# Reading a nanobody's interface with a response regulatory domain

The target is a response regulatory domain-containing protein: MLISNMIRRIHVLEDDSDIRDVIEYLLKDEGYELQLSSSFSELKSKLKDSLPDLFLVDVMLPDGNGIEICTDLKNDMFTKHIPVIVMSANPRSKELSTQASADDYISKPFDVDDVVKRIDQLLDKKGTKANPGSTANEIA

The starting binder is a nanobody of 116 residues: QLQLVESGGGLVQAGGSLRLSCTASGSAFAMGWFRQGPGKEREFVAVIFGATRSPYYVDSVKGRFTISRDNAKNTLYLQMNSLKSEDTAVYYCAAEIEFLSSAAYWGKGTRVTVSS

Residues are numbered sequentially along each chain, not by an antibody scheme. Every structure and binding effect described here is a model's prediction, and none should be taken as an experimental result.

The site has two sides. On one, a target loop presents Asp76, Met77 and Phe78, and the nanobody surrounds the latter two with residues including Phe34, Phe44, Val47 and Trp106. On the other, a target helix carrying Phe40, Lys44, Leu47, Lys48 and Asp49 leads into a loop with Ser50 and Leu51. The nanobody's third binding loop reaches both sides through Phe99 and Leu100. Each mutant is made from the best design so far and judged against it.

## Around the target's Asp49 and Phe78

Does F29L+A30S+S54G disrupt the binder's association with the target? Yes, it is predicted to do so severely, and we keep the starting design. There, binder Phe29 rests against target Lys48, Ala30 against target Phe78, and Ser54 hydrogen-bonds to the backbone of target Asp49. The mutant cannot be placed reliably on the target, so we have no new contacts to inspect. Disturbing all three sites may be too much, but we cannot single out a swap.

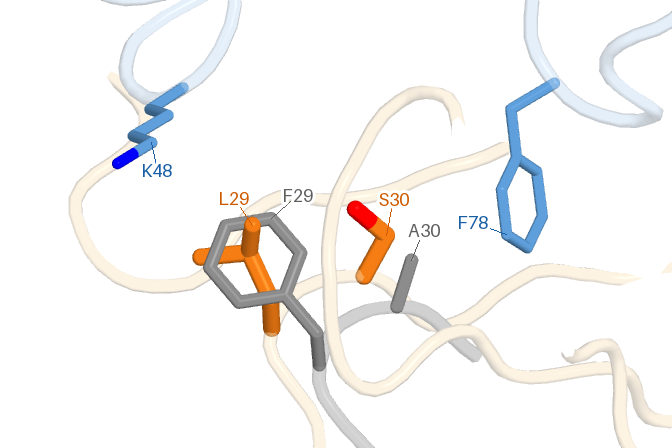
The A30S and F29L swaps beside target Lys48 and Phe78, with old side chains in gray, new ones in orange and target residues in blue. Each close-up shows one of several predicted models, with close polar atoms joined by dashes; a bond that most other predictions lack is treated as absent in the text.

How does T52S+E96Q stack up against the starting design on binding? The prediction puts it roughly level, and it is not adopted. Binder Glu96 sits near target Asp76, acid beside acid. Neutral Gln96 hydrogen-bonds to that aspartate and still lies against target Met77 and Phe78. Meanwhile, binder Ser52 loses the hold that threonine has on target Asp49 and the Lys48 backbone. A gain and a loss may cancel, or both may matter little.

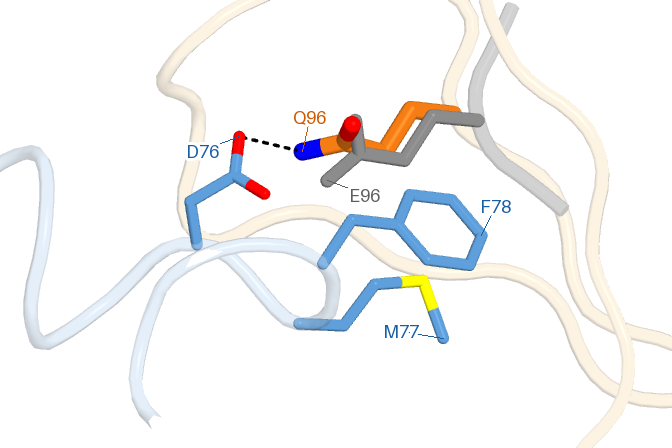
The E96Q swap with target Asp76, Met77 and Phe78.

Rank V47G+E96Y against the starting design: which binds more strongly? The starting design is predicted to, by a wide margin, so it stays. Binder Val47 touches target Phe78, and Glu96 touches both Met77 and Phe78. No trustworthy complex emerges for the mutant. Plausibly, glycine leaves a hole on one side of the target's ring while tyrosine crowds another.

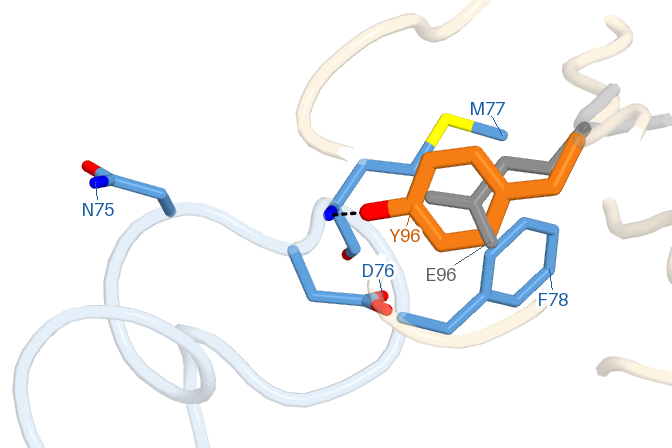
The E96Y swap with target Asn75, Asp76, Met77 and Phe78.

## The binder's third loop and its neighbours

How does F99Y+L100R alter the way the binder recognises the target? Predicted recognition worsens, and neither swap is kept. Binder Phe99 lies against target Leu47 and Thr79, whereas Tyr99 meets Lys44 instead. Binder Arg100 still touches target Phe40 and forms a salt bridge with Asp72, but it loses leucine's packing against Lys44 and Asp76 and the backbone hydrogen bond to Asp76. The new charge pair apparently does not repay what the two swaps give up.

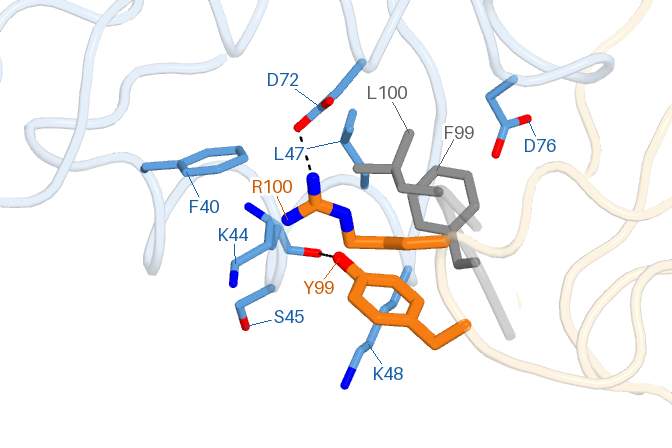
The L100R and F99Y swaps among target Phe40, Lys44, Leu47, Asp72 and Asp76.

Does G50L+E96T+F99P disrupt association? No, computed association is essentially unaffected, and the starting design remains our reference. Binder position 50 makes no lasting contact either way. Thr96 removes the acid near target Asp76 and keeps Phe78, though not Met77. Pro99 gives up target Leu47 and Thr79 and only grazes Asp76.

Its neighbours adjust: binder Leu100 trades packing on target Asp76 for Leu47, and binder Ser101 gains a backbone hydrogen bond to Asp76. In this company, at least, a ring at position 99 seems dispensable.

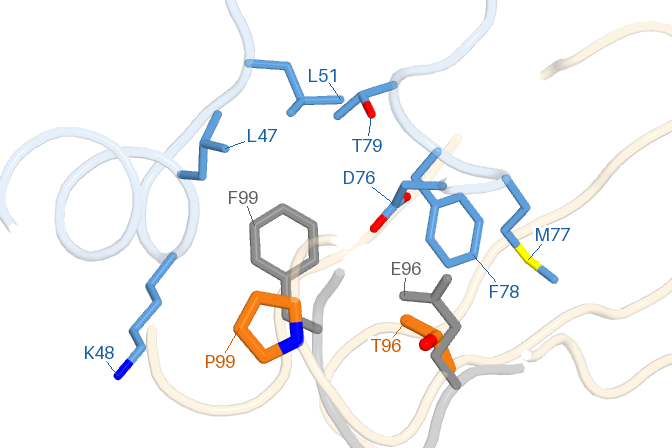
The E96T and F99P swaps with target Leu47, Asp76, Met77, Phe78 and Thr79.

How does F49L+S101T+S102P compare with the starting design? It comes out ahead in predicted binding and becomes the best design so far. Binder Leu49 leans on target Ser50 where phenylalanine leans on Leu51. Binder Phe99 picks up that target leucine, while Leu100 loses target Lys44.

Binder Thr101, like the serine it replaces, only brushes target Asp76, and position 102 has no steady contact before or after. Proline might stiffen the loop in a useful shape, but the contacts alone do not explain the gain.

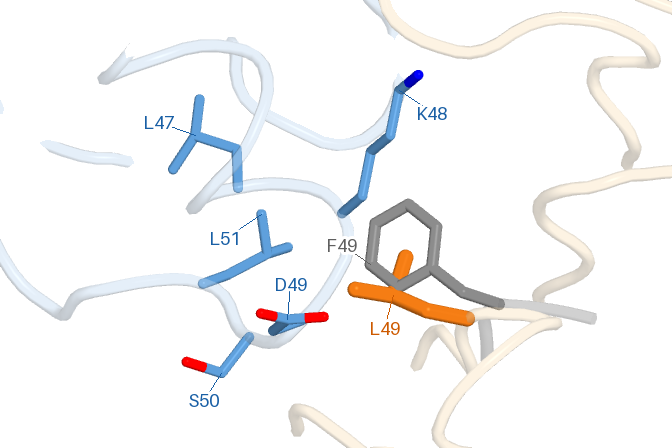
The F49L swap beside the target stretch from Leu47 to Leu51.

Which binds more strongly, A30R+E96S+F99V or the best design so far? The mutant appears stronger in the model, and all three swaps carry forward. Binder Arg30 keeps alanine's contact with target Phe78 and adds a salt bridge to Asp76. Ser96 removes a negative charge near that same aspartate, keeping Phe78 but releasing Met77. Binder Val99 lies along the target helix at Lys44, Leu47 and Lys48, leaving Leu51 and Thr79.

Other contacts shift too: binder Leu100 gains target Phe40, for example, and binder Phe44 loses target Phe78. A better charge match around Asp76 is an attractive explanation, although the three swaps arrive together.

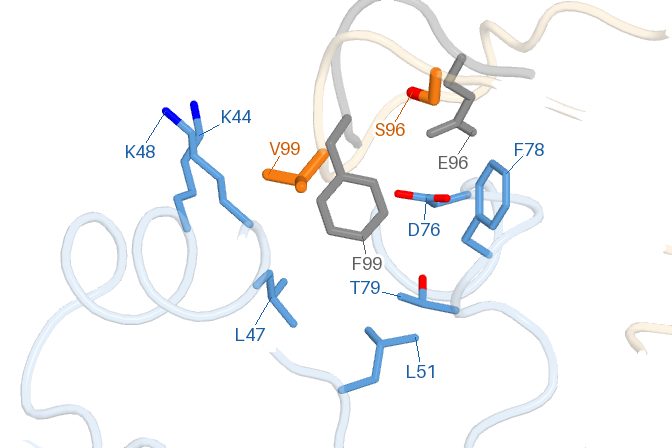
The F99V and E96S swaps with target Lys44, Leu47, Lys48, Asp76 and Phe78.

## The first and second loops, and position 100

What does G50I+T52S do to recognition of the target? Recognition is predicted to improve, so we build on this mutant. In the design it comes from, binder Thr52 only skims target Asp49. Ser52 settles against that residue and hydrogen-bonds to its backbone. Binder Ile50 makes no steady contact, where glycine faintly touches target Lys48 and Asp49, and binder Leu49 loses target Leu51.

Recall that T52S loses its contacts when paired with E96Q in the starting design. What serine does here probably depends on its surroundings, perhaps including how Ile50 shapes the loop.

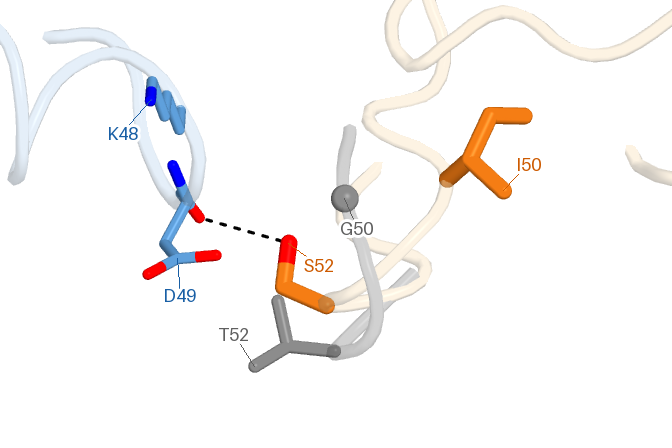
The T52S and G50I swaps beside target Lys48 and Asp49.

Is association disrupted by R30F+L49F+L100F? Yes, the predicted loss is large, and the mutant is set aside. Binder Phe30 still touches target Phe78 but cannot form arginine's salt bridge to Asp76. Phe49 spreads over target Lys48 through Leu51, where leucine touches only Asp49 and Ser50. Binder Phe100 keeps all of leucine's partners.

The binder as a whole also shifts, and its Tyr56 loses a hydrogen bond to the backbone of target Leu51. The missing charge and the added bulk may both contribute. Notice that touching more residues need not mean fitting better.

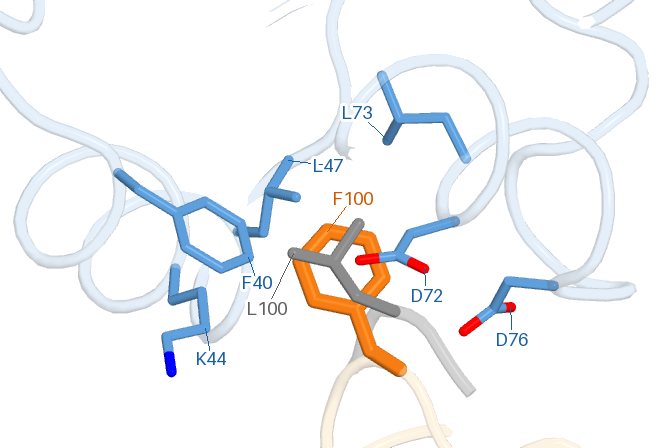
The L100F swap among target Phe40, Lys44, Leu47, Asp72, Leu73 and Asp76.

Where does R30F+T101S stand against the best design so far? It falls behind in computed binding and is dropped. Again binder Phe30 keeps target Phe78 and forfeits the salt bridge to Asp76. Binder Ser101 makes a backbone hydrogen bond to that aspartate, which threonine only grazes, while binder Tyr56 and Val99 lose target Ser50 and Lys44, respectively. Both mutants carrying R30F do worse, which suggests that the charge matters, though neither tests it alone.

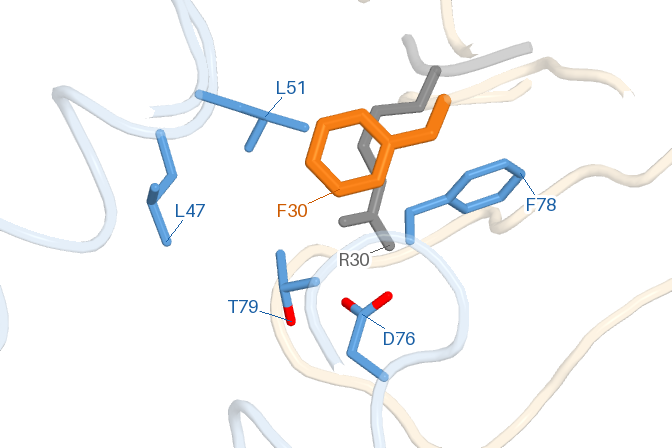
The R30F swap with target Asp76, Phe78 and Thr79.

Rank F29L+A104G against the best design so far: which holds the target more tightly? The mutant is predicted to, and it takes over. Binder Leu29 rests on target Lys48 just as phenylalanine does. Gly104 brushes target Met77, where alanine has no steady contact.

The clearer changes lie elsewhere: binder Phe44, Leu49 and Ala94 regain target Phe78, Leu51 and Met77, respectively. Smaller side chains may let this face settle closer. F29L also belongs to our very first mutant, so that poor result probably reflects its companions or its setting.

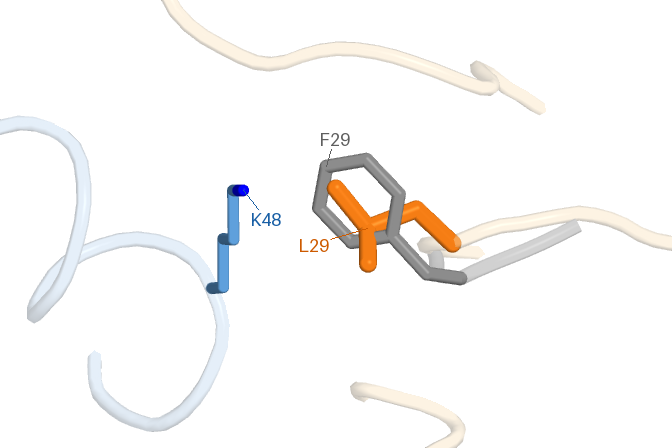
The F29L swap beside target Lys48.

## Binder positions 56 and 100, and the framework

How does Y56H+A95I+V99G change recognition? Modelled recognition worsens, so we keep none of it. Binder Gly99 has no side chain to replace valine's against target Lys44, Leu47 and Lys48. His56 touches target Leu51 and Asp53 but lacks tyrosine's contact with Ser50 and its hydrogen bond to the Leu51 backbone. Binder position 95 hardly reaches the target in either form. A salt bridge appears between binder Lys62 and target Asp53, but it seems insufficient to offset the losses.

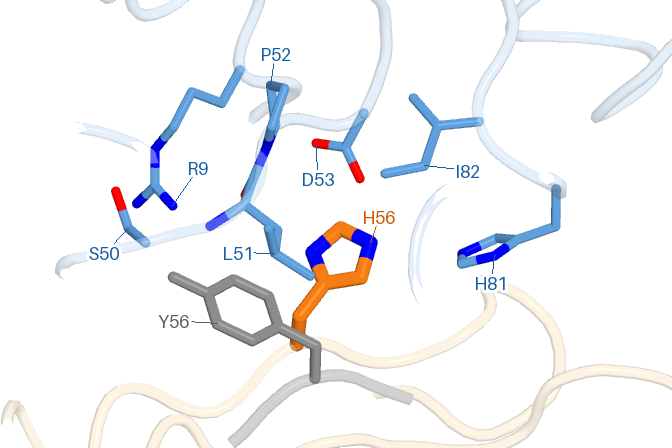
The Y56H swap with target Ser50, Leu51, Pro52, Asp53 and His81.

Does G32V+A94T+L100M disrupt association? Yes, drastically in the prediction, and the best design so far stands. In that design, binder Gly32 grazes target Phe78 and Ala94 touches Met77. Binder Leu100 nestles among target Phe40, Lys44, Leu47, Asp72 and Leu73. The mutant's position on the target is too uncertain to read. Branched side chains at 32 and 94 might crowd the target's Met77 and Phe78, but we cannot separate that from the effect of L100M.

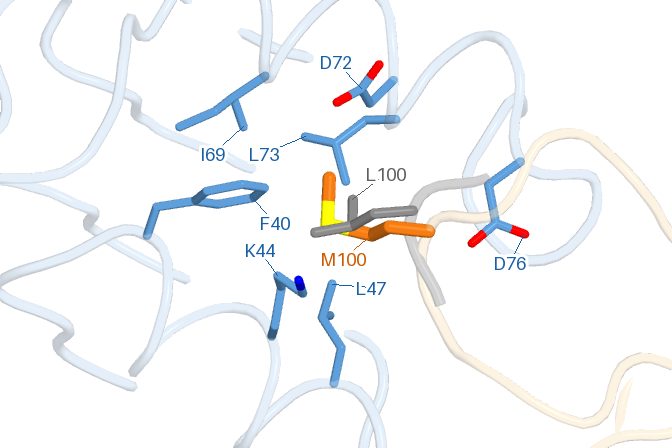
The L100M swap among target Phe40, Lys44, Leu47, Asp72 and Leu73.

How does R30I+S54R+Y56M stack up on binding? It is predicted to be far behind, and it is discarded. Binder Ile30 keeps target Phe78 but loses the salt bridge to Asp76. Arg54 forms a new bridge to target Asp49, which serine scarcely reaches. Met56 touches target Leu51, Asp53 and Ile82, without tyrosine's hydrogen bond to the backbone.

Binder Phe44 also loses target Phe78, and Ala94 switches from target Met77 to Phe78. Apparently a salt bridge in a new place cannot make up for these changes.

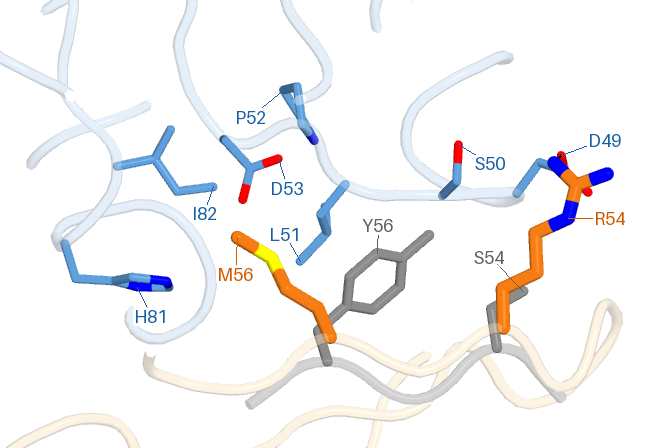
The Y56M and S54R swaps with target Asp49, Ser50, Leu51, Asp53 and Ile82.

Between A94S+L100S and the best design so far, which is the stronger binder? The existing design is expected to be, and we retain it. Binder Ser94 touches target Met77 as alanine does. Ser100 keeps the backbone hydrogen bond to target Asp76, which needs no particular side chain, but loses all of leucine's packing. Emptying that partly hydrophobic pocket is the likeliest cause, although A94S may contribute.

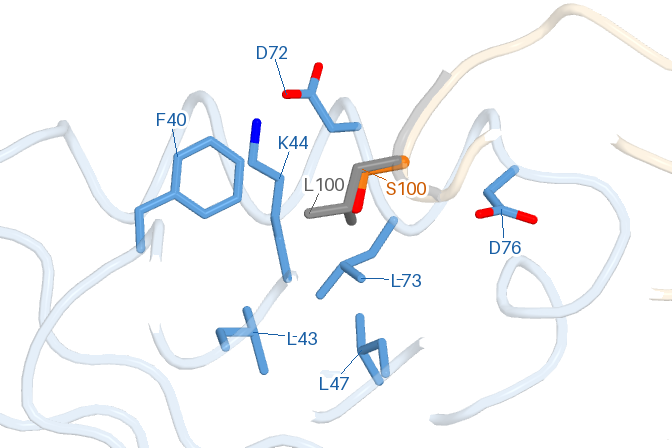
The L100S swap among target Phe40, Lys44, Leu47, Asp72, Leu73 and Asp76.

How does V47Y+S54Y alter recognition? Predicted recognition worsens sharply, and neither swap is kept. Binder Tyr47 retains valine's contact with target Phe78 and reaches Leu51 as well, but binder Phe44 and Leu49 lose those very partners. Tyr54 finds no lasting contact in place of serine's faint one, and binder Ser52 stops packing against target Asp49. The rings may be displacing their neighbours. With the earlier V47G mutant, this hints that position 47 suits a medium size, though neither swap comes alone.

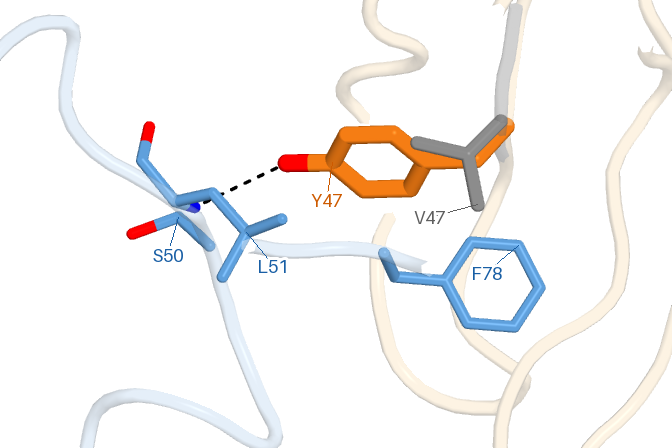
The V47Y swap with target Ser50, Leu51 and Phe78.

## The whole interface

The best design overall is the one that emerges from F29L+A104G: QLQLVESGGGLVQAGGSLRLSCTASGSALRMGWFRQGPGKEREFVAVILIASRSPYYVDSVKGRFTISRDNAKNTLYLQMNSLKSEDTAVYYCAASIEVLTPAGYWGKGTRVTVSS

Relative to the start, it carries F29L+A30R+F49L+G50I+T52S+E96S+F99V+S101T+S102P+A104G. It is predicted to bind far better, and its interface is modelled with confidence.

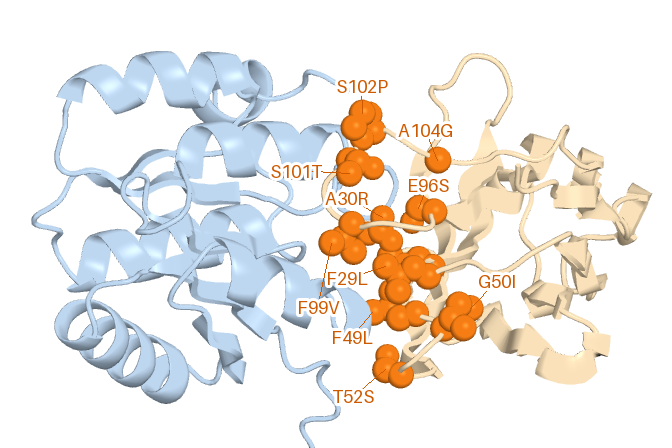
The final complex, with the target in pale blue, the binder in pale orange and the side chains that differ from the start as orange spheres.

So what does this target want from a binder? The predictions favor a hydrophobic cradle for target Met77 and Phe78, built from binder Phe34, Phe44, Val47, Ala94 and Trp106, although the three aromatics are never varied. Near target Asp76 they favor a positive Arg30 together with a small, neutral Ser96. Along the target helices they favor aliphatic side chains: binder Leu29, Val99 and Leu100, the last also bonding to Asp76 through its backbone. At target Asp49 through Leu51, they favor binder Leu49 for packing and the hydroxyls of Ser52 and Tyr56 for hydrogen bonds to the backbone.

Because the swaps come in groups, the warnings are inferences too. The predictions argue against removing the binder's charge at 30, replacing Tyr56, shrinking 99 to glycine, or putting a polar or charged residue at 100. They also discourage adding bulk at 32, 47 or 94, where the binder closes around the target's Met77 and Phe78.